The target is a PUA domain-containing protein from the archaeal class Thermoprotei, and the chain shown may be just one domain of it.

Target sequence: MQIKREKPSKFELIQLKSVIAYQFGKEAVESIFKSNNSIEVSRYSTGRIRTVYINGEEALYFNPKIGLFSLSMYGASLIFPSIPKETKRIAVITEVFENYTKKTLLAPAVAWSTNDIRDGDEVFIVNENGELLALGKALLCHEEIKKIKRGKVALIKRKR

Its binding site is an exposed helix flanked by loops, with a charged patch to one side. Against it we place a helical minibinder of 69 residues.

Starting binder sequence: DDERRRRRRRRRERDREQAKVGMDVLVEDVMELPMSEKEAKKLLREFLKQFPFTDVFKEALRELLKMLK

In silico complex, binder last:
């Protein structure tokens, strides 16, 4: 099975940097577009970018429903060390999450969250020390996460 | 009701802040390339066509396009 991959045009590269800065911050652009990184894309039949590959591995996926990119776990690992520590994080209690199999993150599993989270945001799910465990989509804002004692806080989209 | 309206307004304000970050990166790259204003306008029009962004980001791109006359 082959997926056609090719280098993005000069203009597409500029567009990708702008969208990534918008979604994930300027620091993410610096991590992804390092001079040593090889950048390729695959496309939909329309010619629009579908998947962004960094060093031969899938890093970002275009989501046509929302018109933005989502991260693979590899993509997240590239940008996570570079973005500010107070950015889009929900920390889980380590022992609770260790064998966690549910698709939704429940309030009792949450240790803390960063104050920038809004409902619908893509979030980094981390251990109590801030190390990346998973990717999720917030169902509640930070203030609601702080108050809630029971119920769903986020969808778990990807985990290792 | 009023809480929902306040949450939507805060979301729009944060979306505008994020759009500014994306626009600043875009402008830096466009200004460093040896391209005409005509080529820059074409790039921005193609950008609007290729990525179905939020209304806030699209509005920011359209304003940038006006500035590049």
């Amino acid at each position: 099975m082959q997926i056609k991959r090719e280098k993005p045009s000069k203009f597409e590269l500029i567009q990708l940097k702008s969208v990534i800065a918008y979604q994930f911050g300027k620091e993410a652009v610096e991590s992804i577009f390092k001079s040593n990184n090889s950048i390729e894309v695959s496309r939909y039949s329309t010619g629009r970018i579908r998947t962004v590959y960094i060093n031969g591995e899938e890093a970002l996926y275009f989501n046509p429903k929302i018109g933005l990119f989502s991260l693979s776990m590899y993509g997240a690992s590239l940008i996570f060390p570079s973005i500010p520590k107070e950015t889009k994080r929900i920390a889980v209690i380590t022992e609770v999450f260790e064998n966690y199999t549910k698709k939704t993150l429940l309030a009792p599993a949450v240790a803390w969250s960063t104050n920038d989270i809004r409902d619908g945001d893509e979030v980094f799910i981390v251990n109590e020390n801030g190390e990346l465990l998973a990717l999720g989509k917030a169902l509640l804002c930070h203030e609601e996460i702080k108050k809630i004692k029971r119920g769903k806080v986020a969808l778990i989209k990807r985990k290792r | 009701d009023d809480e929902r309206r306040r949450r939507r307004r805060r979301r729009r304000e944060r979306d505008r802040e994020q759009a500014k970050v994306g626009m600043d990166v875009l402008v830096e790259d466009v200004m460093e390339l040896p391209m005409s204003e005509k080529e820059a306008k074409k790039l921005l029009r193609e950008f609007l066509k290729q990525f179905p962004f939020t209304d806030v980001f699209k509005e920011a791109l359209r304003e940038l396009l006006k500035m590049l006359k």

The target helix presents Phe11, Ile14, Gln15, Ser18, Val19, Ala21 and Tyr22, which the binder's helices cover. A binder loop reaches target Phe62 and Gly67, while the binder's long first helix extends to target Arg118 and Glu144.

All structures and binding outcomes here are computed, and none has been measured by experiment. Each mutant is built on the best design so far, the incumbent, and its substitutions carry forward only if it beats that design.

## Mutant 1: position 50

If the binder carries p.Gln50Met, is it predicted to hold the target more firmly?

Result: No, less firmly. Binder Gln50 hydrogen-bonds through its backbone to target Arg48, whereas the mutant cannot be placed reliably. Methionine has the same backbone, so that contact alone does not explain the loss.

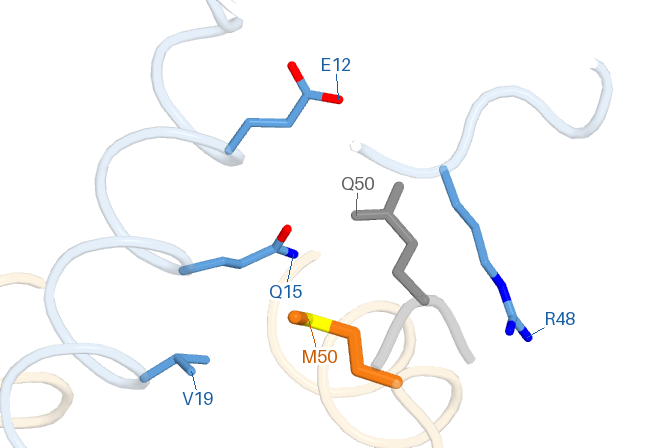
Here p.Gln50Met is overlaid on the earlier pose, with the old side chain gray, the new one orange, and target Glu12, Gln15, Val19 and Arg48 blue. Here and below, any dashes link polar atoms that lie close in one sampled model; the description keeps to bonds found in a majority of the models.

## Mutant 2: position 29

Does p.Asp29Asn give the target a stronger predicted partner than the incumbent?

Result: No, a roughly equivalent one. Both side chains rest against target Ile14, and binder Phe51 adds a contact with target Val19. Acid and amide are similar in shape, which suggests that this contact needs no charge.

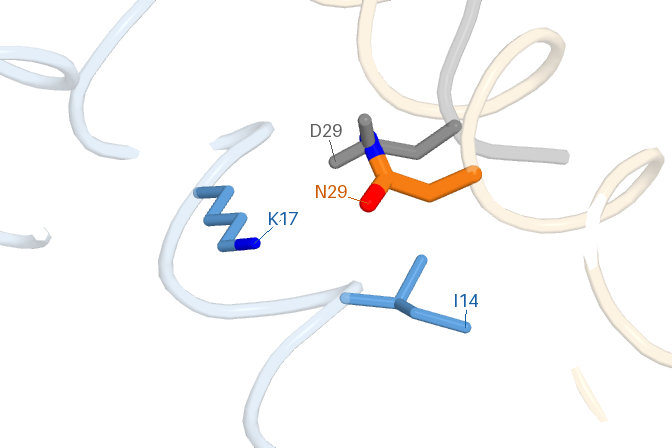
The p.Asp29Asn substitution appears beside target Ile14 and Lys17.

## Mutant 3: positions 21 and 51

How would you classify p.Val21Leu with p.Phe51Val for predicted affinity: enhancing, neutral or detrimental?

Result: Detrimental. In the incumbent, binder Val21 meets target Ala21, and binder Phe51 lies against target Gln15 and Phe62. The mutant has no dependable bound arrangement. Leucine may crowd one site, or valine may underfill the other.

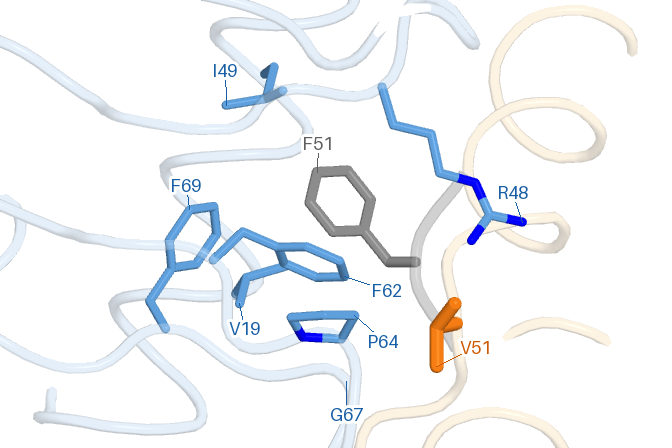
An overlay on the earlier pose shows p.Phe51Val near target Val19, Phe62 and Phe69.

## Mutant 4: positions 26 and 57

With p.Leu26Pro and p.Phe57Lys, is the binder expected to grip more firmly?

Result: No, far less firmly. Binder Leu26 and Phe57 cover target Ser18 and Tyr22, respectively, and replacing them leaves no convincing complex. Proline may disrupt the first helix, while lysine puts a charge where two aromatic rings meet. Either could be responsible.

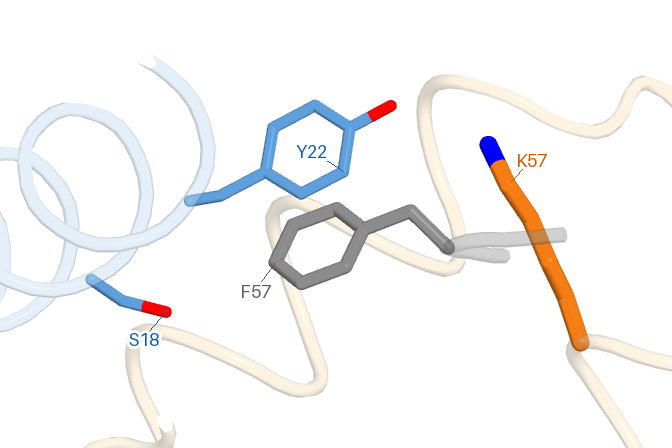
The p.Phe57Lys substitution is superimposed on the earlier pose beside target Ser18 and Tyr22.

## Mutant 5: positions 50 and 52

Can you tell whether p.Gln50Trp with p.Pro52Leu makes a stronger predicted partner than the incumbent?

Result: It makes a weaker one. Binder Gln50 bonds to target Arg48, and binder Pro52 sits against target Phe62 and Gly67. The mutant's placement is uncertain. Added bulk at the end of the second helix, or loss of proline's rigidity, may distort the loop.

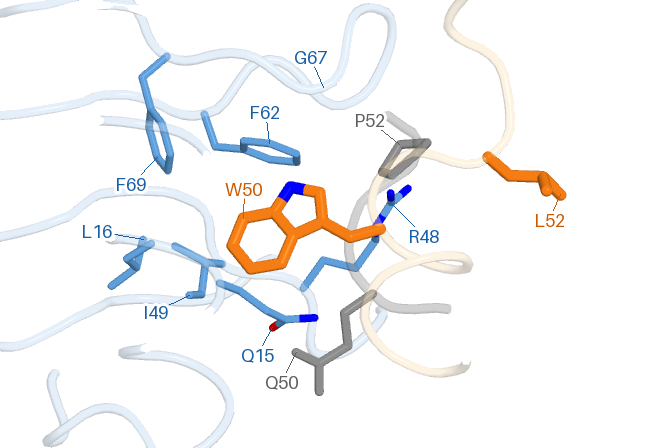
Both p.Gln50Trp and p.Pro52Leu are drawn with target Arg48, Phe62 and Gly67.

## Mutant 6: position 26

Is the effect of p.Leu26Phe on modelled affinity enhancing, neutral or detrimental?

Result: Neutral. The ring keeps leucine's contact with target Ser18 and also reaches target Ile14, but binder Thr54 loses its hydrogen bond to target Tyr22. The gain and loss may cancel.

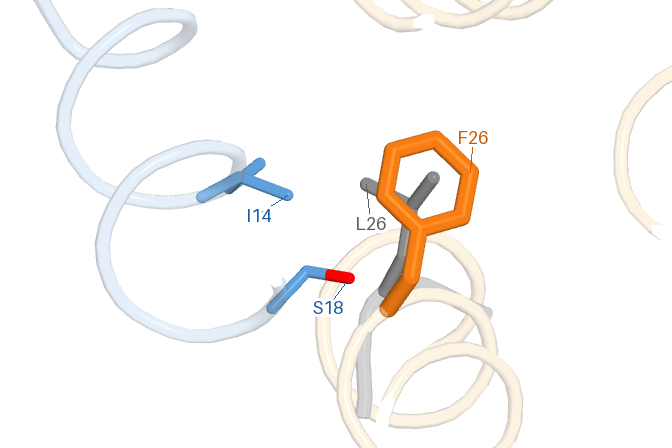
The p.Leu26Phe substitution is shown with target Ile14 and Ser18.

## Mutant 7: positions 26 and 57

Given p.Leu26Trp and p.Phe57Leu, is the binder predicted to hold on more firmly?

Result: No, less firmly. The original residues touch target Ser18 and Tyr22, but the mutant settles into no clear position. Tryptophan may be too bulky for its place, or leucine may be a poorer partner for the target's tyrosine ring.

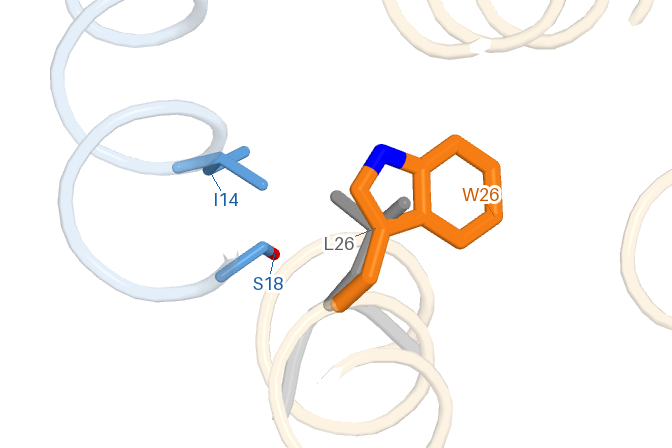
Target Ile14 and Ser18 are drawn next to p.Leu26Trp.

## Mutant 8: position 33

Does p.Leu33Gly offer the target a stronger predicted partner than the incumbent?

Result: Yes, a far stronger one, which becomes the incumbent. Binder Leu33, in the loop after the first helix, touches target Ile14, while glycine makes no lasting contact. However, binder Leu43 now reaches target Ile14 and hydrogen-bonds through its backbone to target Gln15, which binder Phe51 leaves. Binder Lys42 also meets target Phe11. A smaller, more flexible loop residue plausibly lets the second helix settle against the target.

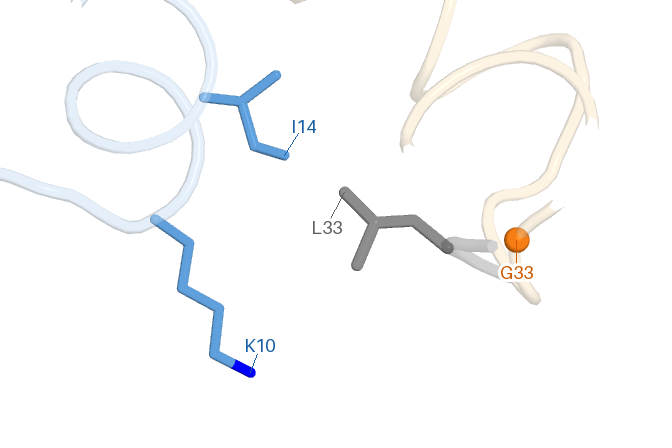
The p.Leu33Gly substitution appears with target Lys10 and Ile14.

## Mutant 9: positions 19 and 51

How does p.Ala19Ser with p.Phe51Tyr affect predicted affinity: is it enhancing, neutral or detrimental?

Result: Enhancing, and both substitutions carry forward. Binder Ala19 rests on target Tyr22, which serine only grazes. Binder Tyr51 keeps the ring's contacts with target Val19, Phe62 and Phe69. Binder Leu43 gains packing against target Gln15, while binder Lys49 and Gln50 give up contacts with target Arg48, and Gln50 its bond to target Glu12. These exchanges do not clearly explain the gain or credit either substitution.

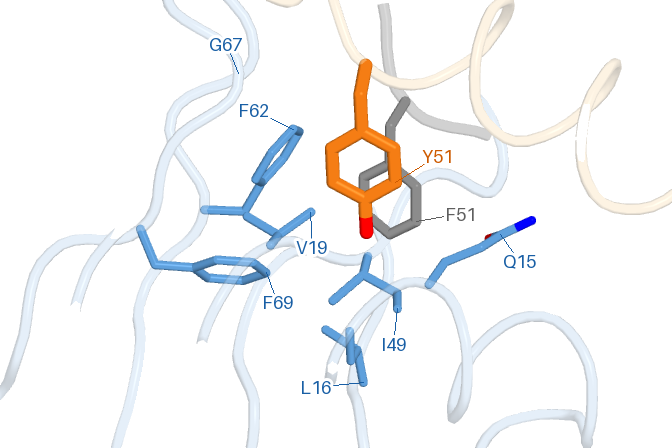
Target Val19, Phe62 and Phe69 are shown around p.Phe51Tyr.

## Mutant 10: positions 22 and 53

If the binder takes on p.Gly22Tyr and p.Phe53Trp, is its modelled hold firmer?

Result: No, much less firm. Binder Gly22 comes close enough to bond through its backbone to target Ser18, and binder Phe53 covers target Val19. The mutant yields no trustworthy complex. Both residues grow, and a ring replacing glycine could wedge the helices apart, though it is not tested alone.

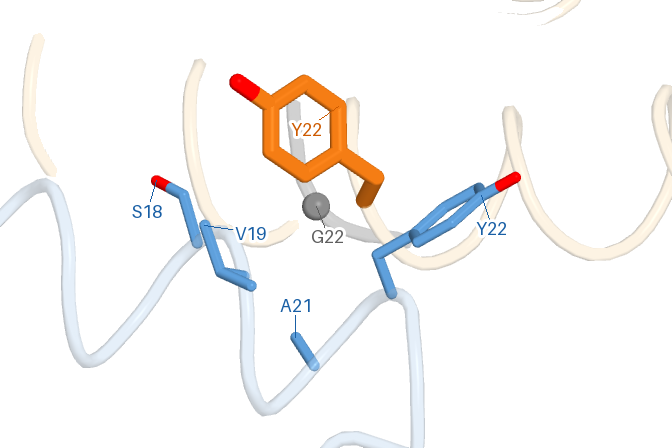
The binder's p.Gly22Tyr is drawn with target Ser18, Val19, Ala21 and Tyr22.

## Mutant 11: positions 29 and 39

Do p.Asp29Asn and p.Glu39Asp make a stronger predicted partner than the incumbent?

Result: No, a far weaker one. Binder residue 29 still touches target Ile14, but binder Asp39 loses glutamate's contact with target Phe11. The binder shifts, and its Phe53 leaves target Val19. Since p.Asp29Asn alone is neutral, albeit in the starting design, suspicion falls on the shorter side chain at 39.

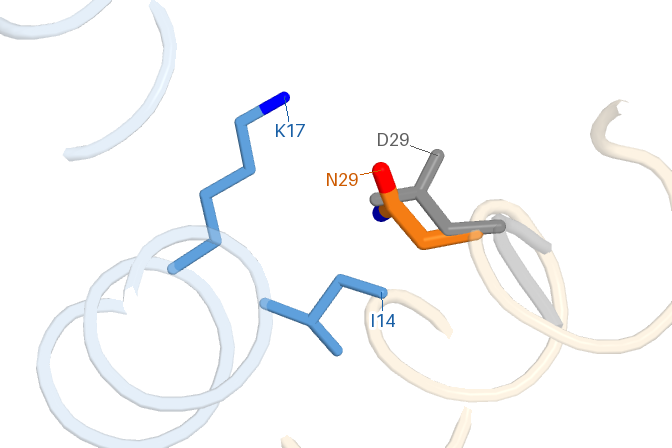
Target Ile14 and Lys17 accompany p.Asp29Asn in this close-up.

## Mutant 12: positions 14 and 37

Would you call p.Arg14Lys with p.Glu37Arg enhancing, neutral or detrimental for computed affinity?

Result: Enhancing, so this mutant becomes the incumbent. Binder residue 14 stays against target Arg118 but trades a salt bridge with target Asp121 for a hydrogen bond to the backbone of target Asn115. Binder Arg11 now bonds to the backbone of target Asp119 and lies against target Arg118 despite their like charges, while binder Phe57 leaves target Tyr22. Binder residue 37 has no persistent contact in either form. The rearranged polar network may explain the gain, but neither substitution is isolated.

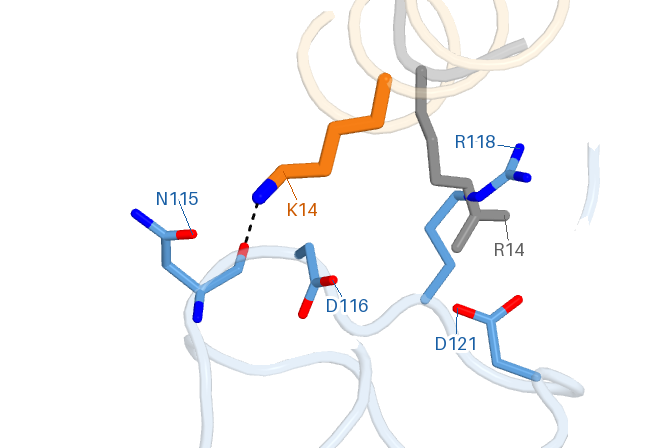
The p.Arg14Lys substitution is shown among target Asn115, Asp116, Arg118 and Asp121.

## Mutant 13: positions 17 and 29

With p.Glu17Lys and p.Asp29Glu, is the binder predicted to hold more firmly?

Result: No, about as firmly as before. Binder residue 17 makes no stable contact either way. Binder Glu29 still touches target Ile14 and adds a salt bridge to target Lys17. Binder Arg10 pairs with target Glu143, and binder Lys14 bonds to the backbone of target Ile117, but binder Glu3 nears the like-charged target Glu144. That repulsion, or competition from water, may offset the new bonds.

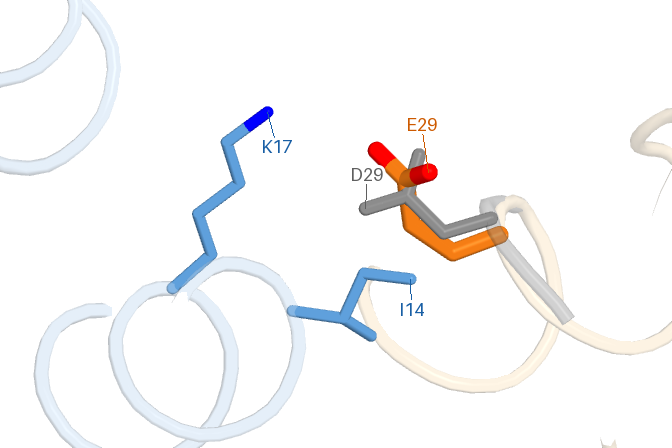
The p.Asp29Glu substitution appears beside target Ile14 and Lys17.

## Mutant 14: positions 11 and 14

Does the target get a stronger predicted partner from p.Arg11Trp with p.Lys14Phe?

Result: No, a much weaker one. In the incumbent, binder Arg11 forms a salt bridge and a hydrogen bond with target Asp119, and binder Lys14 bonds to target Asn115. The mutant cannot be positioned with confidence. Uncharged aromatic rings probably cannot reproduce this polar network.

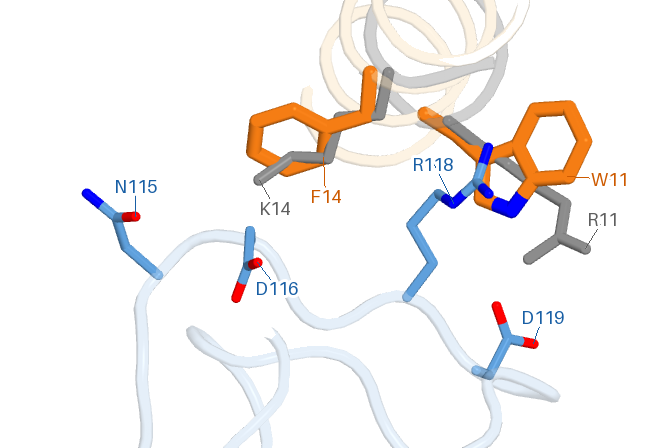
Both p.Arg11Trp and p.Lys14Phe are drawn with target Asn115, Asp116, Arg118 and Asp119.

## Mutant 15: positions 21 and 47

For predicted affinity, is p.Val21His with p.Phe47Gln enhancing, neutral or detrimental?

Result: Strongly detrimental. Binder Val21 fits against target Ala21 and Gly25, and binder Phe47 spans target Gln15, Ser18 and Val19. No reliable complex emerges for the mutant. Both substitutions put polar groups into close packing, where shedding water is likely to be costly.

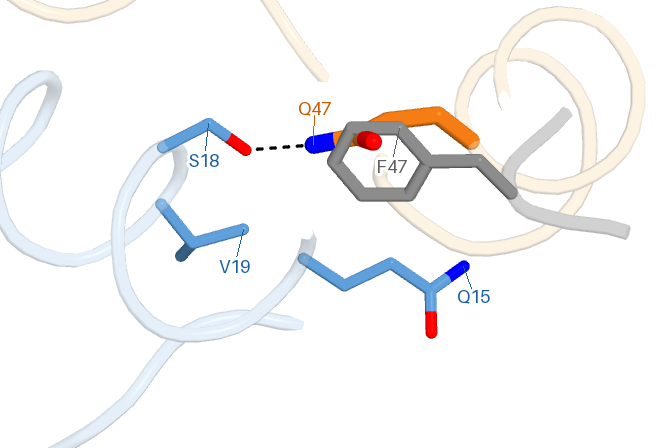
Target Gln15, Ser18 and Val19 are shown with p.Phe47Gln.

## Mutant 16: positions 14 and 26

If the binder carries p.Lys14Asn and p.Leu26Trp, is its expected grip firmer?

Result: No, far less firm. Binder Asn14 still touches target Arg118 but lacks lysine's bond to target Asn115, and binder Arg11 loses its hydrogen bond to target Asp119. Binder Trp26 reaches target Ile14 and bonds to target Ser18, while binder Val25 moves from target Ala21 to Ser18. The new contacts apparently fail to offset a weakened polar network or the strain of a large ring.

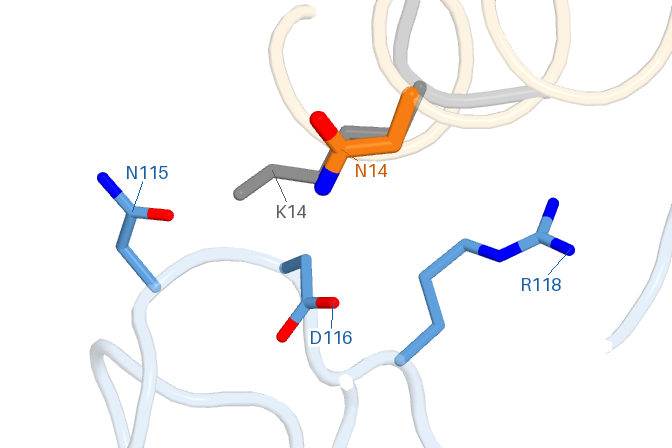
The p.Lys14Asn substitution appears with target Asn115, Asp116 and Arg118.

## Mutant 17: position 26

Does p.Leu26Tyr give the target a stronger modelled partner than the incumbent?

Result: No, a far weaker one. Binder Leu26 rests on target Ser18, whereas the mutant has no well-defined placement. Phenylalanine is tolerated here in the starting design, so a ring alone is an incomplete explanation. The hydroxyl may fit poorly, or the incumbent may leave less room.

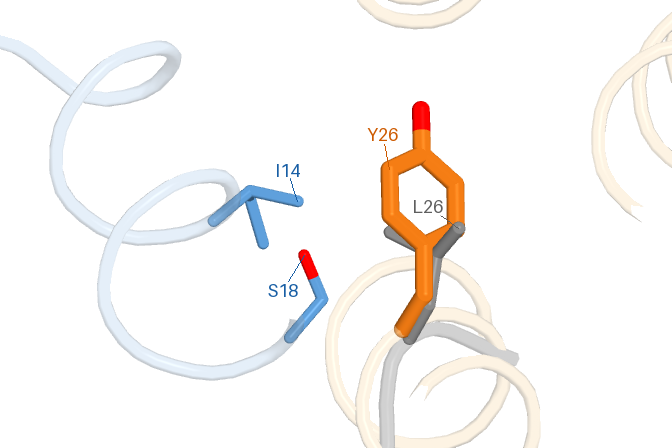
The p.Leu26Tyr substitution is drawn beside target Ile14 and Ser18.

## Mutant 18: positions 10 and 50

How would you classify p.Arg10Ala with p.Gln50Lys for predicted affinity: enhancing, neutral or detrimental?

Result: Strongly detrimental. Binder Arg10 lies against target Glu143, a contact that alanine loses. Binder Lys50 bonds through its backbone to target Arg48, which glutamine only brushes. Elsewhere, binder Asp15 loses its salt bridge to target Arg118, and binder Glu39 and Tyr51 leave target Phe11 and Gly67. Removing a positive charge near glutamate, or adding one near arginine, could unsettle the interface.

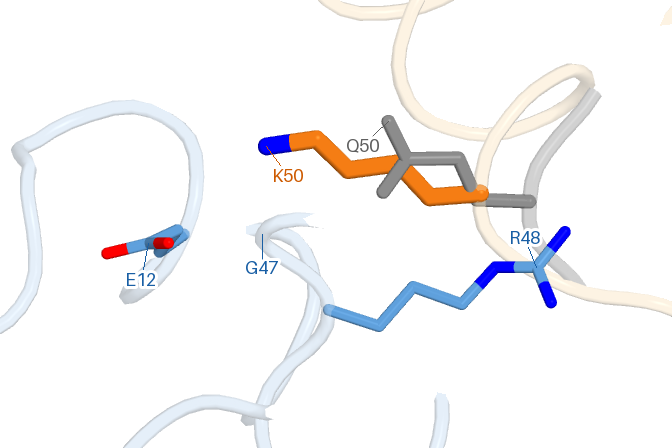
Target Glu12, Gly47 and Arg48 are shown with p.Gln50Lys.

## Mutant 19: positions 39 and 54

Given p.Glu39Val and p.Thr54Arg, is the binder predicted to hold the target more firmly?

Result: No, far less firmly. Binder Glu39 lies against target Phe11, and binder Thr54 skims target Tyr22. The mutant's position is unresolved. Valine, like aspartate, may be too short at 39, although a bulky arginine in the loop could also interfere.

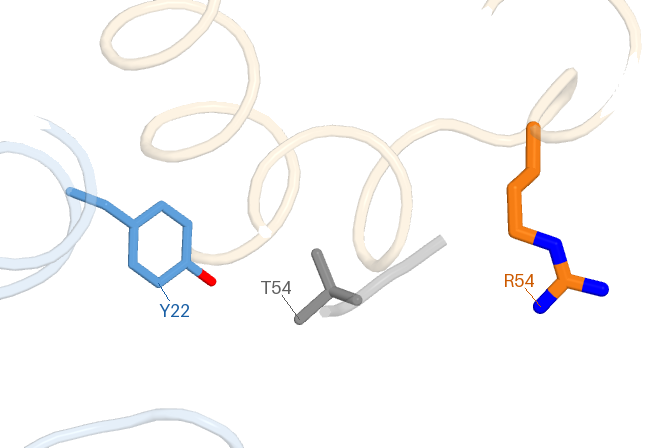
An overlay on the earlier pose shows p.Thr54Arg beside target Tyr22.

## The best design

The overall best is mutant 12, predicted to bind far better than the start. It carries p.Arg14Lys, p.Ala19Ser, p.Leu33Gly, p.Glu37Arg and p.Phe51Tyr.

Final binder sequence: DDERRRRRRRRREKDREQSKVGMDVLVEDVMEGPMSRKEAKKLLREFLKQYPFTDVFKEALRELLKMLK

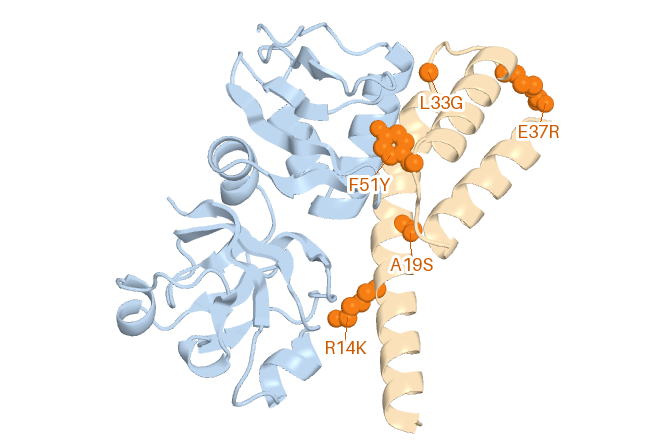
The whole final complex shows the target in pale blue and the binder in pale orange, with side chains that differ from the start as orange spheres.

## What does this target want?

Along the target helix, the predictions favor a close, largely nonpolar fit: binder Val21, Gly22, Val25 and Leu26 on one side, and Leu43 and Phe47 on the other. They favor glycine at binder position 33, the only substitution to bring a gain by itself, and a side chain at 39 long enough to reach target Phe11. In the following loop, aromatic residues at binder positions 51 and 53 cover target Val19, with binder Pro52 against target Ile66 and Gly67.

At the charged patch, the predictions favor long, basic side chains. Binder Arg7 and Arg10 meet target Glu144 and Glu143, and binder Arg11 and Lys14 bond to target Asp119 and Asn115. The polar binder residues Asp15 and Gln18 engage both Tyr22 and Arg118 of the target.

The predictions disfavor tyrosine at binder position 26. On the less direct evidence of paired substitutions, they also disfavor proline or tryptophan there, added bulk at 21 or 22, loss of the rings at 47 or 51, a shorter residue at 39, and uncharged replacements at 10, 11 or 14.